Scientist: What surface does this minibinder cover on its target, a hydrogenase maturation protease from Hyphomicrobiales?

The target sequence is MILIGYGNPGRGDDGLGPAFSQRLAGRALSELEIDTDYQLVAEHALTISGHEVVVFADAEIEGENPFSFQEIAAGAPEVLGSHSLKPQTVLALCETLYGAKPRAYVLGISGHEFGEVKEGLSEKALKNLDDAEAFFLDWLSERTCTNGVVPDRVDS

The 88-residue starting binder is MSRRKRKRKLQKEMFKEIRKRYEELKKKGKDSPEEVAEMLAKVLKEFVEKYGEEYREDFLDVVDLFAYVYFPDEDYERIKRLVEKLLQ

Computed backbone of the complex, before any changes:
């Protein structure tokens, strides 16, 4: 399994994705590979092609509190240039070019303070991040204990 | 570092190098499918020589990704065929 946390740590709550992936990296879980970036790019299609499961974690602007967690399907593989991509586009590139179909999930962590050039998460974002981390650890534990039974619950 | 993590690091490095050289070609107006294919084959050969033959297929995956993302379908297919010929 690979976790890709993405966003801009210098833009307030847009740092939620990187903060989440960095917390999980600090736990040194042998079954979980971590990648942290400012944005999703075409190279991520190469990265995820080697895994059975991918989780994309980012900030969601005034999203479902504390977070949302959803399985996604591939979208259109149409891109031009090296601009920021959506998870669905990265997944589509992976499938189109490499025939790999990892199960993909989006963890959207609710954030509220985005517009400023400022490092650091808001108090609300930090609470949501804590809840997302606790959920994700439980979700990982249930997958390894139940031989792939995927939990669909969101805890708070 | 696992072999998967090593592969991923090298593929990211290669893609970055390809982007850099492609931008240089564009600035000179030397970005035809033939010139791009020559650049791609050269970068691939350099990476295989530096990091080893065991990564050749992983580097070919980078070439395929770049051509797909940066070019319309007709040019992508042409670049892919030209690179294959240059590597024979």
């Amino acid at each position: 399994m690979i976790l890709i946390g993405y966003g801009n740590p210098g833009r307030g709550d847009d740092g939620l994705g990187p903060a989440f992936s960095q917390r999980l990296a600090g736990r040194a879980l042998s079954e979980l590979e971590i990648d942290t970036d400012y944005q999703l790019v075409a190279e991520h299609a190469l990265t995820i092609s080697g895994h059975e499961v991918v989780v994309f974690a980012d900030a969601e602007i005034e999203g479902e509190n504390p977070f949302s967690f959803q399985e996604i399907a591939a979208g259109a593989p149409e891109v031009l240039g090296s601009h920021s991509l959506k998870p669905q586009t990265v997944l589509a590139l992976c499938e189109t070019l490499y025939g790999a179909k990892p199960r993909a999930y989006v963890l959207g962590i609710s954030g509220h303070e985005f517009g400023e050039v400022k490092e650091g998460l808001s108090e609300k974002a930090l609470k949501n991040l804590d809840d997302a981390e606790a959920f994700f650890l439980d979700w990982l534990s249930e997958r390894t204990c139940t031989n792939g039974v995927v939990p669909d619950r969101v805890d708070s | 570092m696992s072999r998967r993590k090593r592969k991923r690091k090298l593929q990211k490095e290669m893609f970055k190098e390809i982007r850099k050289r492609y931008e240089e070609l564009k600035k000179k107006g030397k970005d035809s499918p033939e010139e791009v294919a020559e650049m791609l084959a050269k970068v691939l050969k350099e990476f295989v020589e530096k990091y080893g033959e065991e990564y050749r297929e992983d580097f070919l995956d980078v070439v395929d990704l770049f051509a797909y993302v940066y070019f319309p379908d007709e040019d992508y297919e042409r670049i892919k065929r030209l690179v294959e010929k240059l590597l024979q």

Colleague: It covers an acidic patch and a neighbouring hydrophobic one. Binder helix 1 forms salt bridges with the target's E33 and D35, on a strand, and E43, on a helix. Binder helix 3 rests against the target's helical residues A42, L46, L93, L97 and Y98. Every structure and binding outcome here comes from computation, not experiment.

Scientist: Binder Q11, in helix 1, lies against target L46. Assess whether Q11->H damages binding.

Colleague: It does; predicted binding suffers badly. No reliable bound arrangement emerges, so there are no new contacts to explain why.

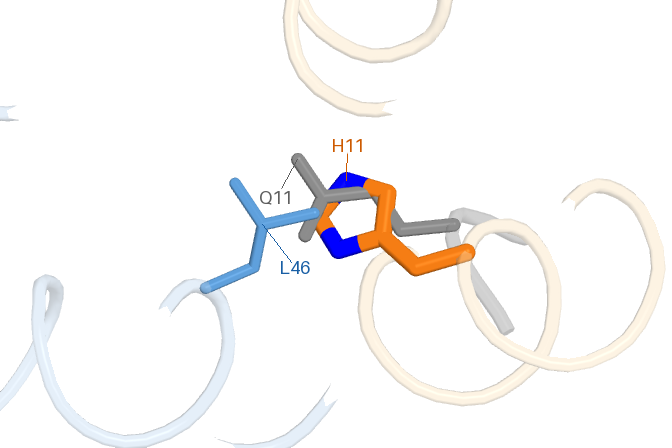
Binder Q11->H beside target L46, with the old side chain gray, the new one orange and the target blue. Throughout, dashed lines are the polar contacts of just the one model drawn; the discussion ignores those that don't recur across predictions.

Scientist: Binder D73 sits in a loop, without lasting target contact. In the model, does D73->L tighten or loosen the complex?

Colleague: It loosens the modelled complex greatly, leaving the binder's placement uncertain. Contacts don't account for this, though leucine may suit the loop less well than aspartate.

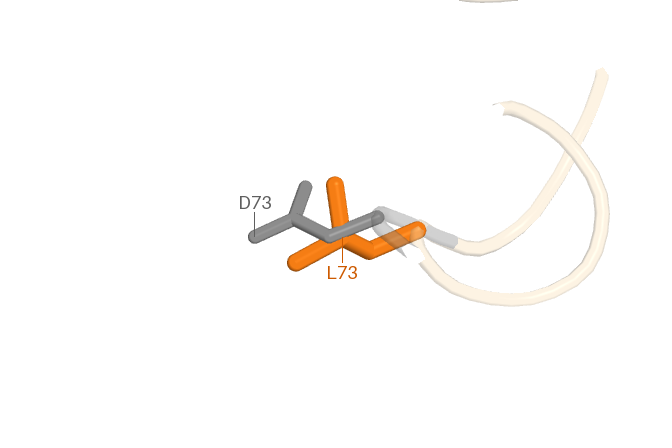
Binder D73->L, with no target residue near enough to draw.

Scientist: Back to binder Q11 and its contact with target L46. Is binding better after Q11->Y, or not?

Colleague: It's predicted to be far worse, with no convincing docked position. Perhaps a ring is hard to accommodate here among the starting design's side chains.

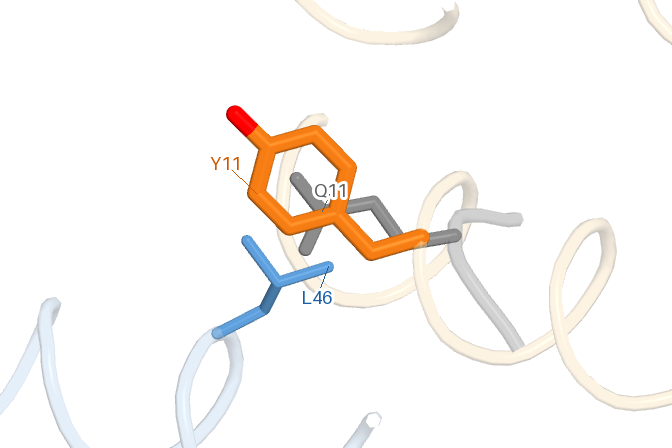
Binder Q11->Y beside target L46.

Scientist: In binder helix 3, L65 nestles against target A42, L46 and L97, while Y70 grazes target L80. Rate L65->I with Y70->W as a modification.

Colleague: Very harmful, most likely; the prediction cannot settle on a complex. Isoleucine branches near the backbone and tryptophan adds bulk, so either might disturb the fit.

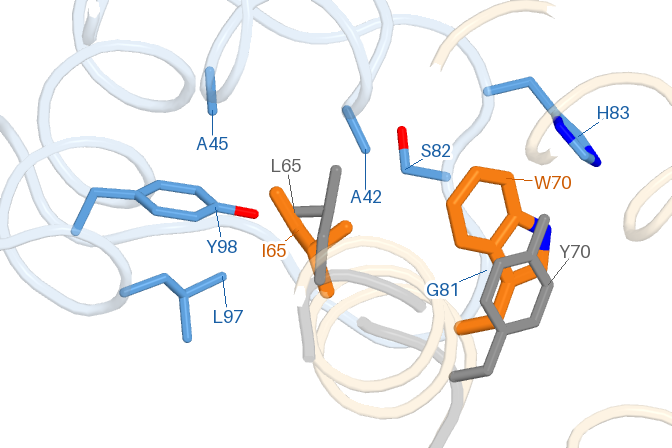
Binder L65->I and Y70->W among target residues including A42, S82, H83 and L97.

Scientist: Binder R8, in helix 1, pairs with target E33 and touches T47. Binder F15 leans on target E43, and binder L65 on the hydrophobic patch. Tell me whether the R8->Y, F15->H, L65->W variant gains or loses affinity.

Colleague: It loses a great deal of predicted affinity and has no dependable pose. Removing a salt bridge or crowding the patch could be responsible, but the swaps aren't separated.

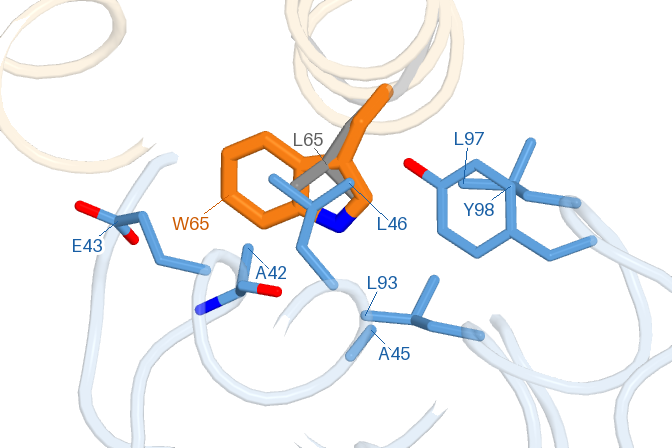
Binder L65->W, overlaid on the earlier pose, near target residues including A42, L46 and L97.

Scientist: Along helix 1, binder R8 bridges to target E33, and binder K12 to target D35. Assess whether R8->G with K12->E damages binding.

Colleague: It does, severely, in the prediction, and no clear binding mode remains. Glycine removes one positive charge and glutamate reverses another, which probably turns attraction to the acidic strand into repulsion.

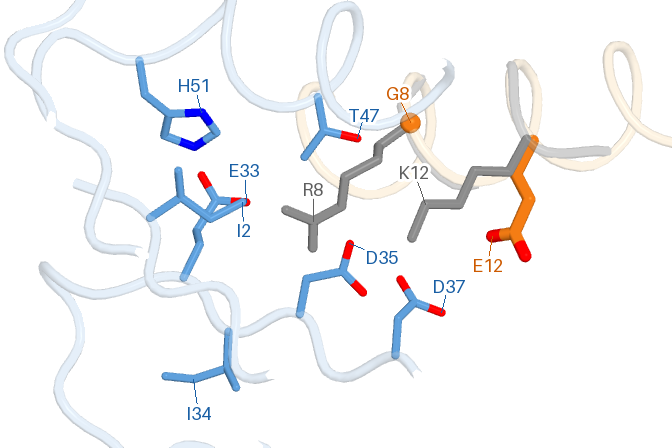
Binder R8->G and K12->E, overlaid on the earlier pose, near target residues including E33, D35 and D37.

Scientist: Binder R4, early in helix 1, pairs with target E33, hydrogen-bonds to the backbone of target G50 and touches H51 beside it. Binder L65 meets target A42, L46 and L97. Does R4->T with L65->F tighten or loosen the modelled complex?

Colleague: It loosens it sharply, and the model cannot place the binder with confidence. Threonine lacks arginine's reach and charge, and phenylalanine may fit poorly in leucine's place. Either could contribute.

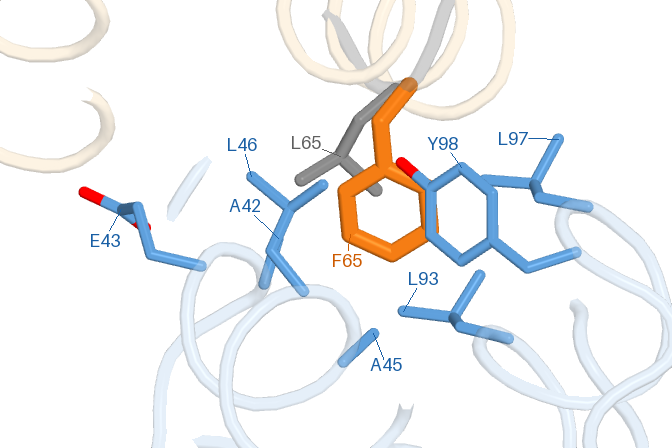
Binder L65->F, overlaid on the earlier pose, near target residues including A42, L46 and L97.

Scientist: Binder F15 touches target E43, and binder Y68, in helix 3, lies across target L93, T96 and L97. Is binding better after F15->Q with Y68->F, or not?

Colleague: No, computed binding is much worse, without a trustworthy pose. Position 15 loses its ring and position 68 its hydroxyl, and this step cannot say which matters.

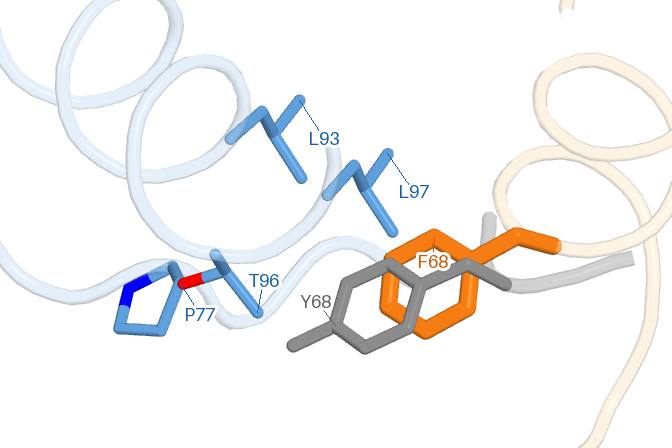
Binder Y68->F with target P77, L93, T96 and L97.

Scientist: We're still on the starting design, where binder R4 reaches target E33, G50 and H51. Rate R4->S alone.

Colleague: Harmful, most likely, as predicted binding falls. Serine only brushes target E33, so the lost salt bridge and backbone hydrogen bond plausibly go uncompensated in this design.

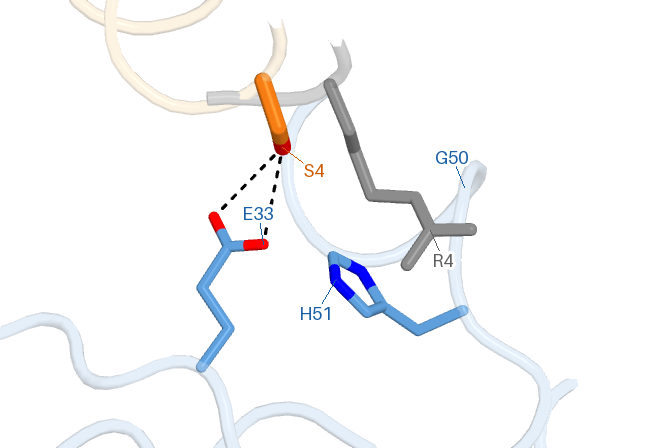
Binder R4->S with target E33, G50 and H51.

Scientist: Binder K12 forms a salt bridge with target D35. Tell me whether the K12->R variant gains or loses affinity.

Colleague: It gains predicted affinity and becomes the best design so far. Binder R12 keeps target D35 and also pairs with D37. Arginine's broad guanidinium group probably spans neighbouring carboxylates better than lysine's compact amine, at the same charge.

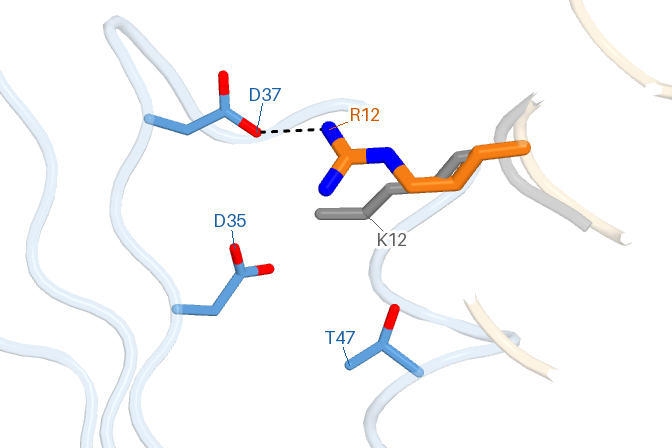
Binder K12->R with target D35, D37 and T47.

Scientist: With R12 carried forward, binder K5 in helix 1 rests against target E33. Assess whether K5->H damages binding.

Colleague: It does; predicted binding suffers, so lysine stays. Histidine scarcely reaches target E33. Being shorter and mostly neutral, it probably offers this acidic region less attraction.

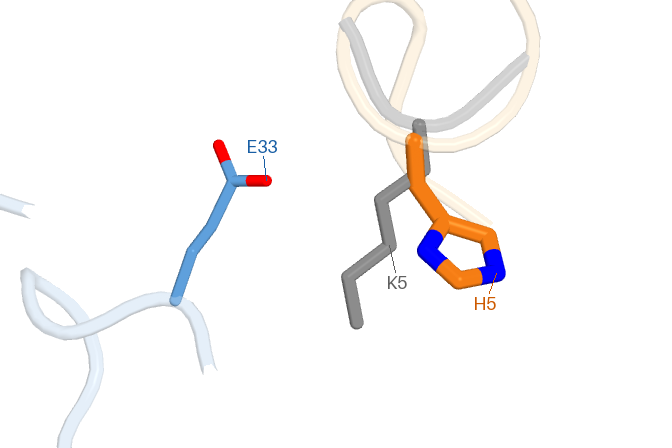
Binder K5->H beside target E33.

Scientist: Binder R4 contacts target E33, G50 and H51, while binder Q11 and F15 touch target L46 and E43, respectively. In the model, do R4->S, Q11->H and F15->G together tighten or loosen the complex?

Colleague: They tighten the modelled complex, and all three join the best design so far. Binder S4 hydrogen-bonds to target E33, binder H11 lies against target E43 and L46, and binder G15 hardly meets E43. Binder R8 adds contact with target I2 and a salt bridge to D35, while binder K5 and D61 let go of target E33 and Y98, respectively.

R4->S and Q11->H each hurt the starting design alone, so context matters. Removing F15's ring might make room for histidine, but R12 is now present too, and no single swap can take the credit.

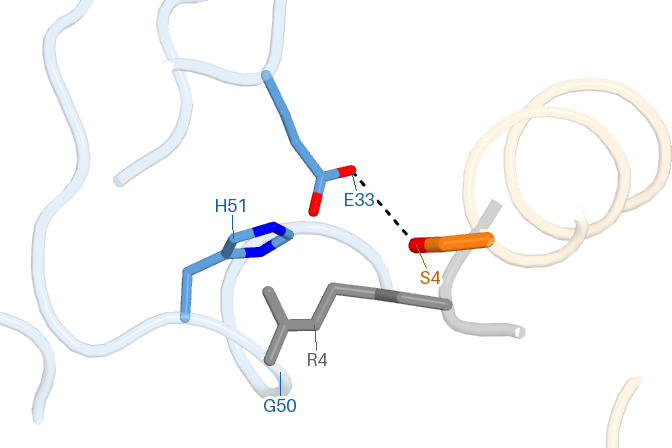
Binder R4->S with target E33, G50 and H51.

Scientist: Binder R12 now pairs with target D35 and D37 and touches V41. Further along helix 1, binder E23 skims target H83. Is binding better after R12->N with E23->N, or not?

Colleague: It's far worse in the prediction, with no well-defined complex. Losing arginine's salt bridges seems the likelier cause, although E23->N isn't tested separately.

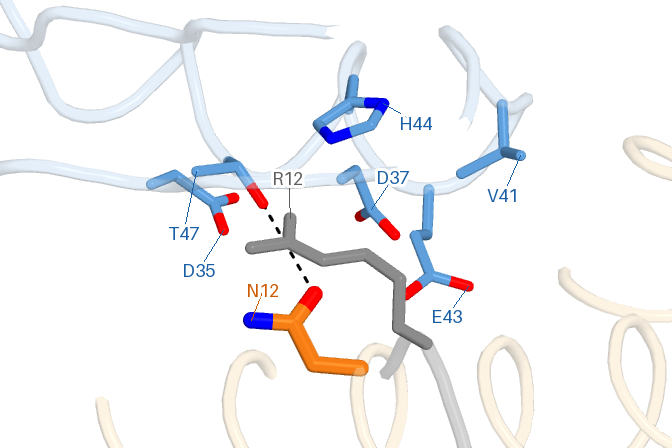
Binder R12->N near target residues including D35, D37 and V41.

Scientist: Binder D61, in helix 3, currently touches target L46. Rate D61->N as a modification.

Colleague: Very harmful, according to the model, so aspartate stays. Asparagine keeps target L46 and adds Y98, so the contacts don't explain the drop. Touching more of the target doesn't guarantee a better design.

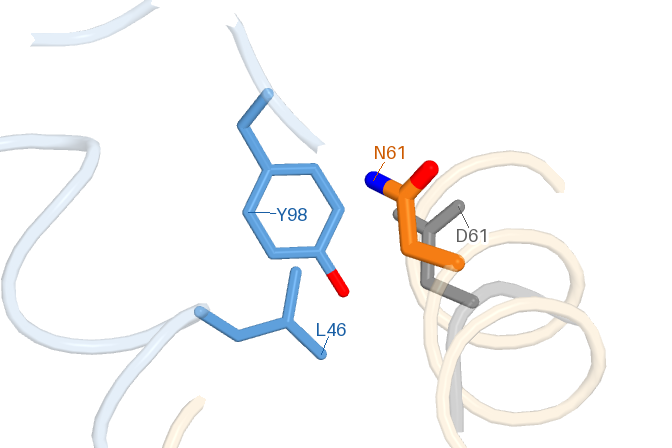
Binder D61->N with target L46 and Y98.

Scientist: Binder R8 bridges target E33 and D35 and touches I2 and T47. Binder R12 bridges target D35 and D37 and touches V41. Tell me whether the R8->Q, R12->A variant gains or loses affinity.

Colleague: It loses predicted affinity heavily, and its position on the target is unresolved. Neither replacement is charged, which likely leaves the acidic strand without its main partners.

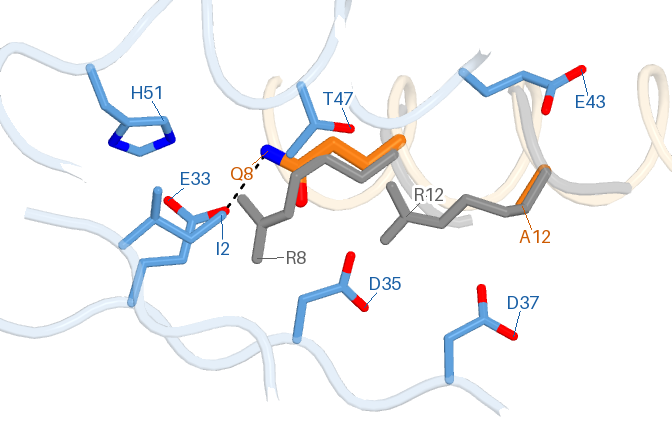
Binder R8->Q and R12->A near target residues including E33, D35 and D37.

Scientist: Binder D64, in helix 3, makes no consistent target contact. Assess whether D64->K damages binding.

Colleague: It doesn't; predicted binding improves, and K64 is carried forward. Lysine lies against target L97 and hydrogen-bonds to its backbone. Its length probably provides the reach, and trading negative charge for positive may suit this acidic target.

Elsewhere, binder D61 regains target Y98, and binder R8 hydrogen-bonds to the backbone of target I34. Binder R8, L65 and V69 lose packing against target D35, L46 and L93, respectively.

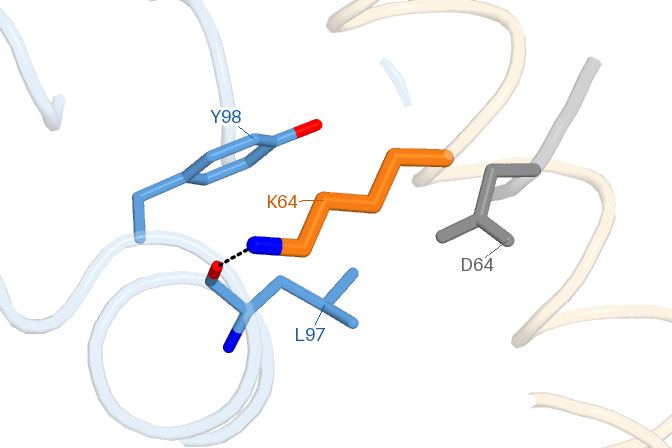
Binder D64->K with target L97 and Y98.

Scientist: In that design, binder H11 touches target L46, and binder F71, in a loop, has no stable target contact. Does H11->Y with F71->G tighten or loosen the modelled complex?

Colleague: It tightens the modelled complex, and both swaps are kept. Binder Y11 rests on target E43 and L46, while binder G71 still has no steady partner. Binder R19 gains hydrogen bonds to target S82, including its backbone, and binder R8 again packs against target D35.

Tyrosine at binder position 11 fares badly in the starting design, so it may need the space opened by G15. Its effect can't be separated from that of F71->G, which could change the loop's flexibility.

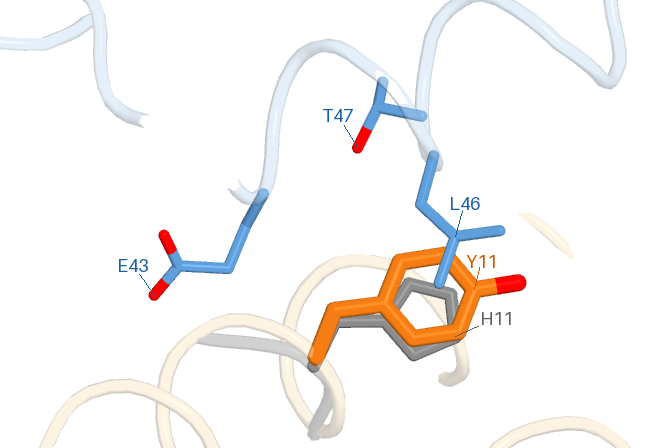
Binder H11->Y with target E43, L46 and T47.

Scientist: Which design is best overall?

Colleague: That one, carrying R4->S, Q11->Y, K12->R, F15->G, D64->K and F71->G. It is predicted to bind far better than the start, with a confidently modelled interface.

Its sequence is MSRSKRKRKLYREMGKEIRKRYEELKKKGKDSPEEVAEMLAKVLKEFVEKYGEEYREDFLDVVKLFAYVYGPDEDYERIKRLVEKLLQ

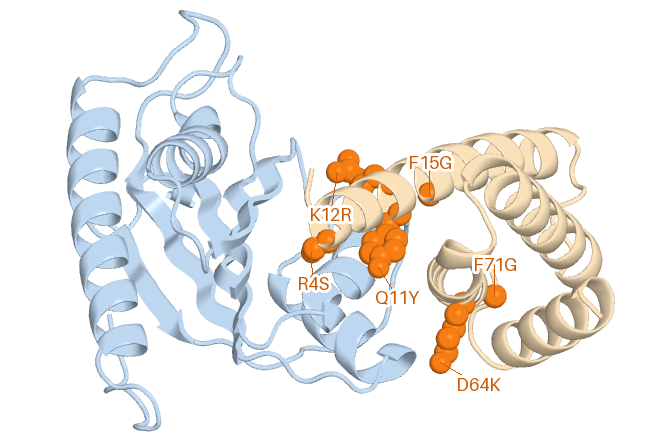
The whole final complex, with the target pale blue, the binder pale orange and side chains that differ from the start as orange spheres.

Scientist: So what does this target want from a binder?

Colleague: The predictions favor long, positive side chains along binder helix 1: R8 for target E33 and D35, R12 for target D37, and R19 for target E43 and S82. They favor a ring at binder position 11, over target E43 and L46, only in designs that also carry S4, R12 and G15.

On binder helix 3, the favored design keeps L65 against target A42, E43 and L97, Y68 across target P77, L93, T96 and L97, and D61 beside target L46 and Y98. Lysine at binder position 64 adds a hydrogen bond to the backbone of target L97.

The predictions argue against histidine at binder position 5, asparagine at 61 and leucine at 73. They also disfavor removing the positive charge at 8 or 12 and replacing L65 or Y68, though that evidence comes entirely from combined swaps.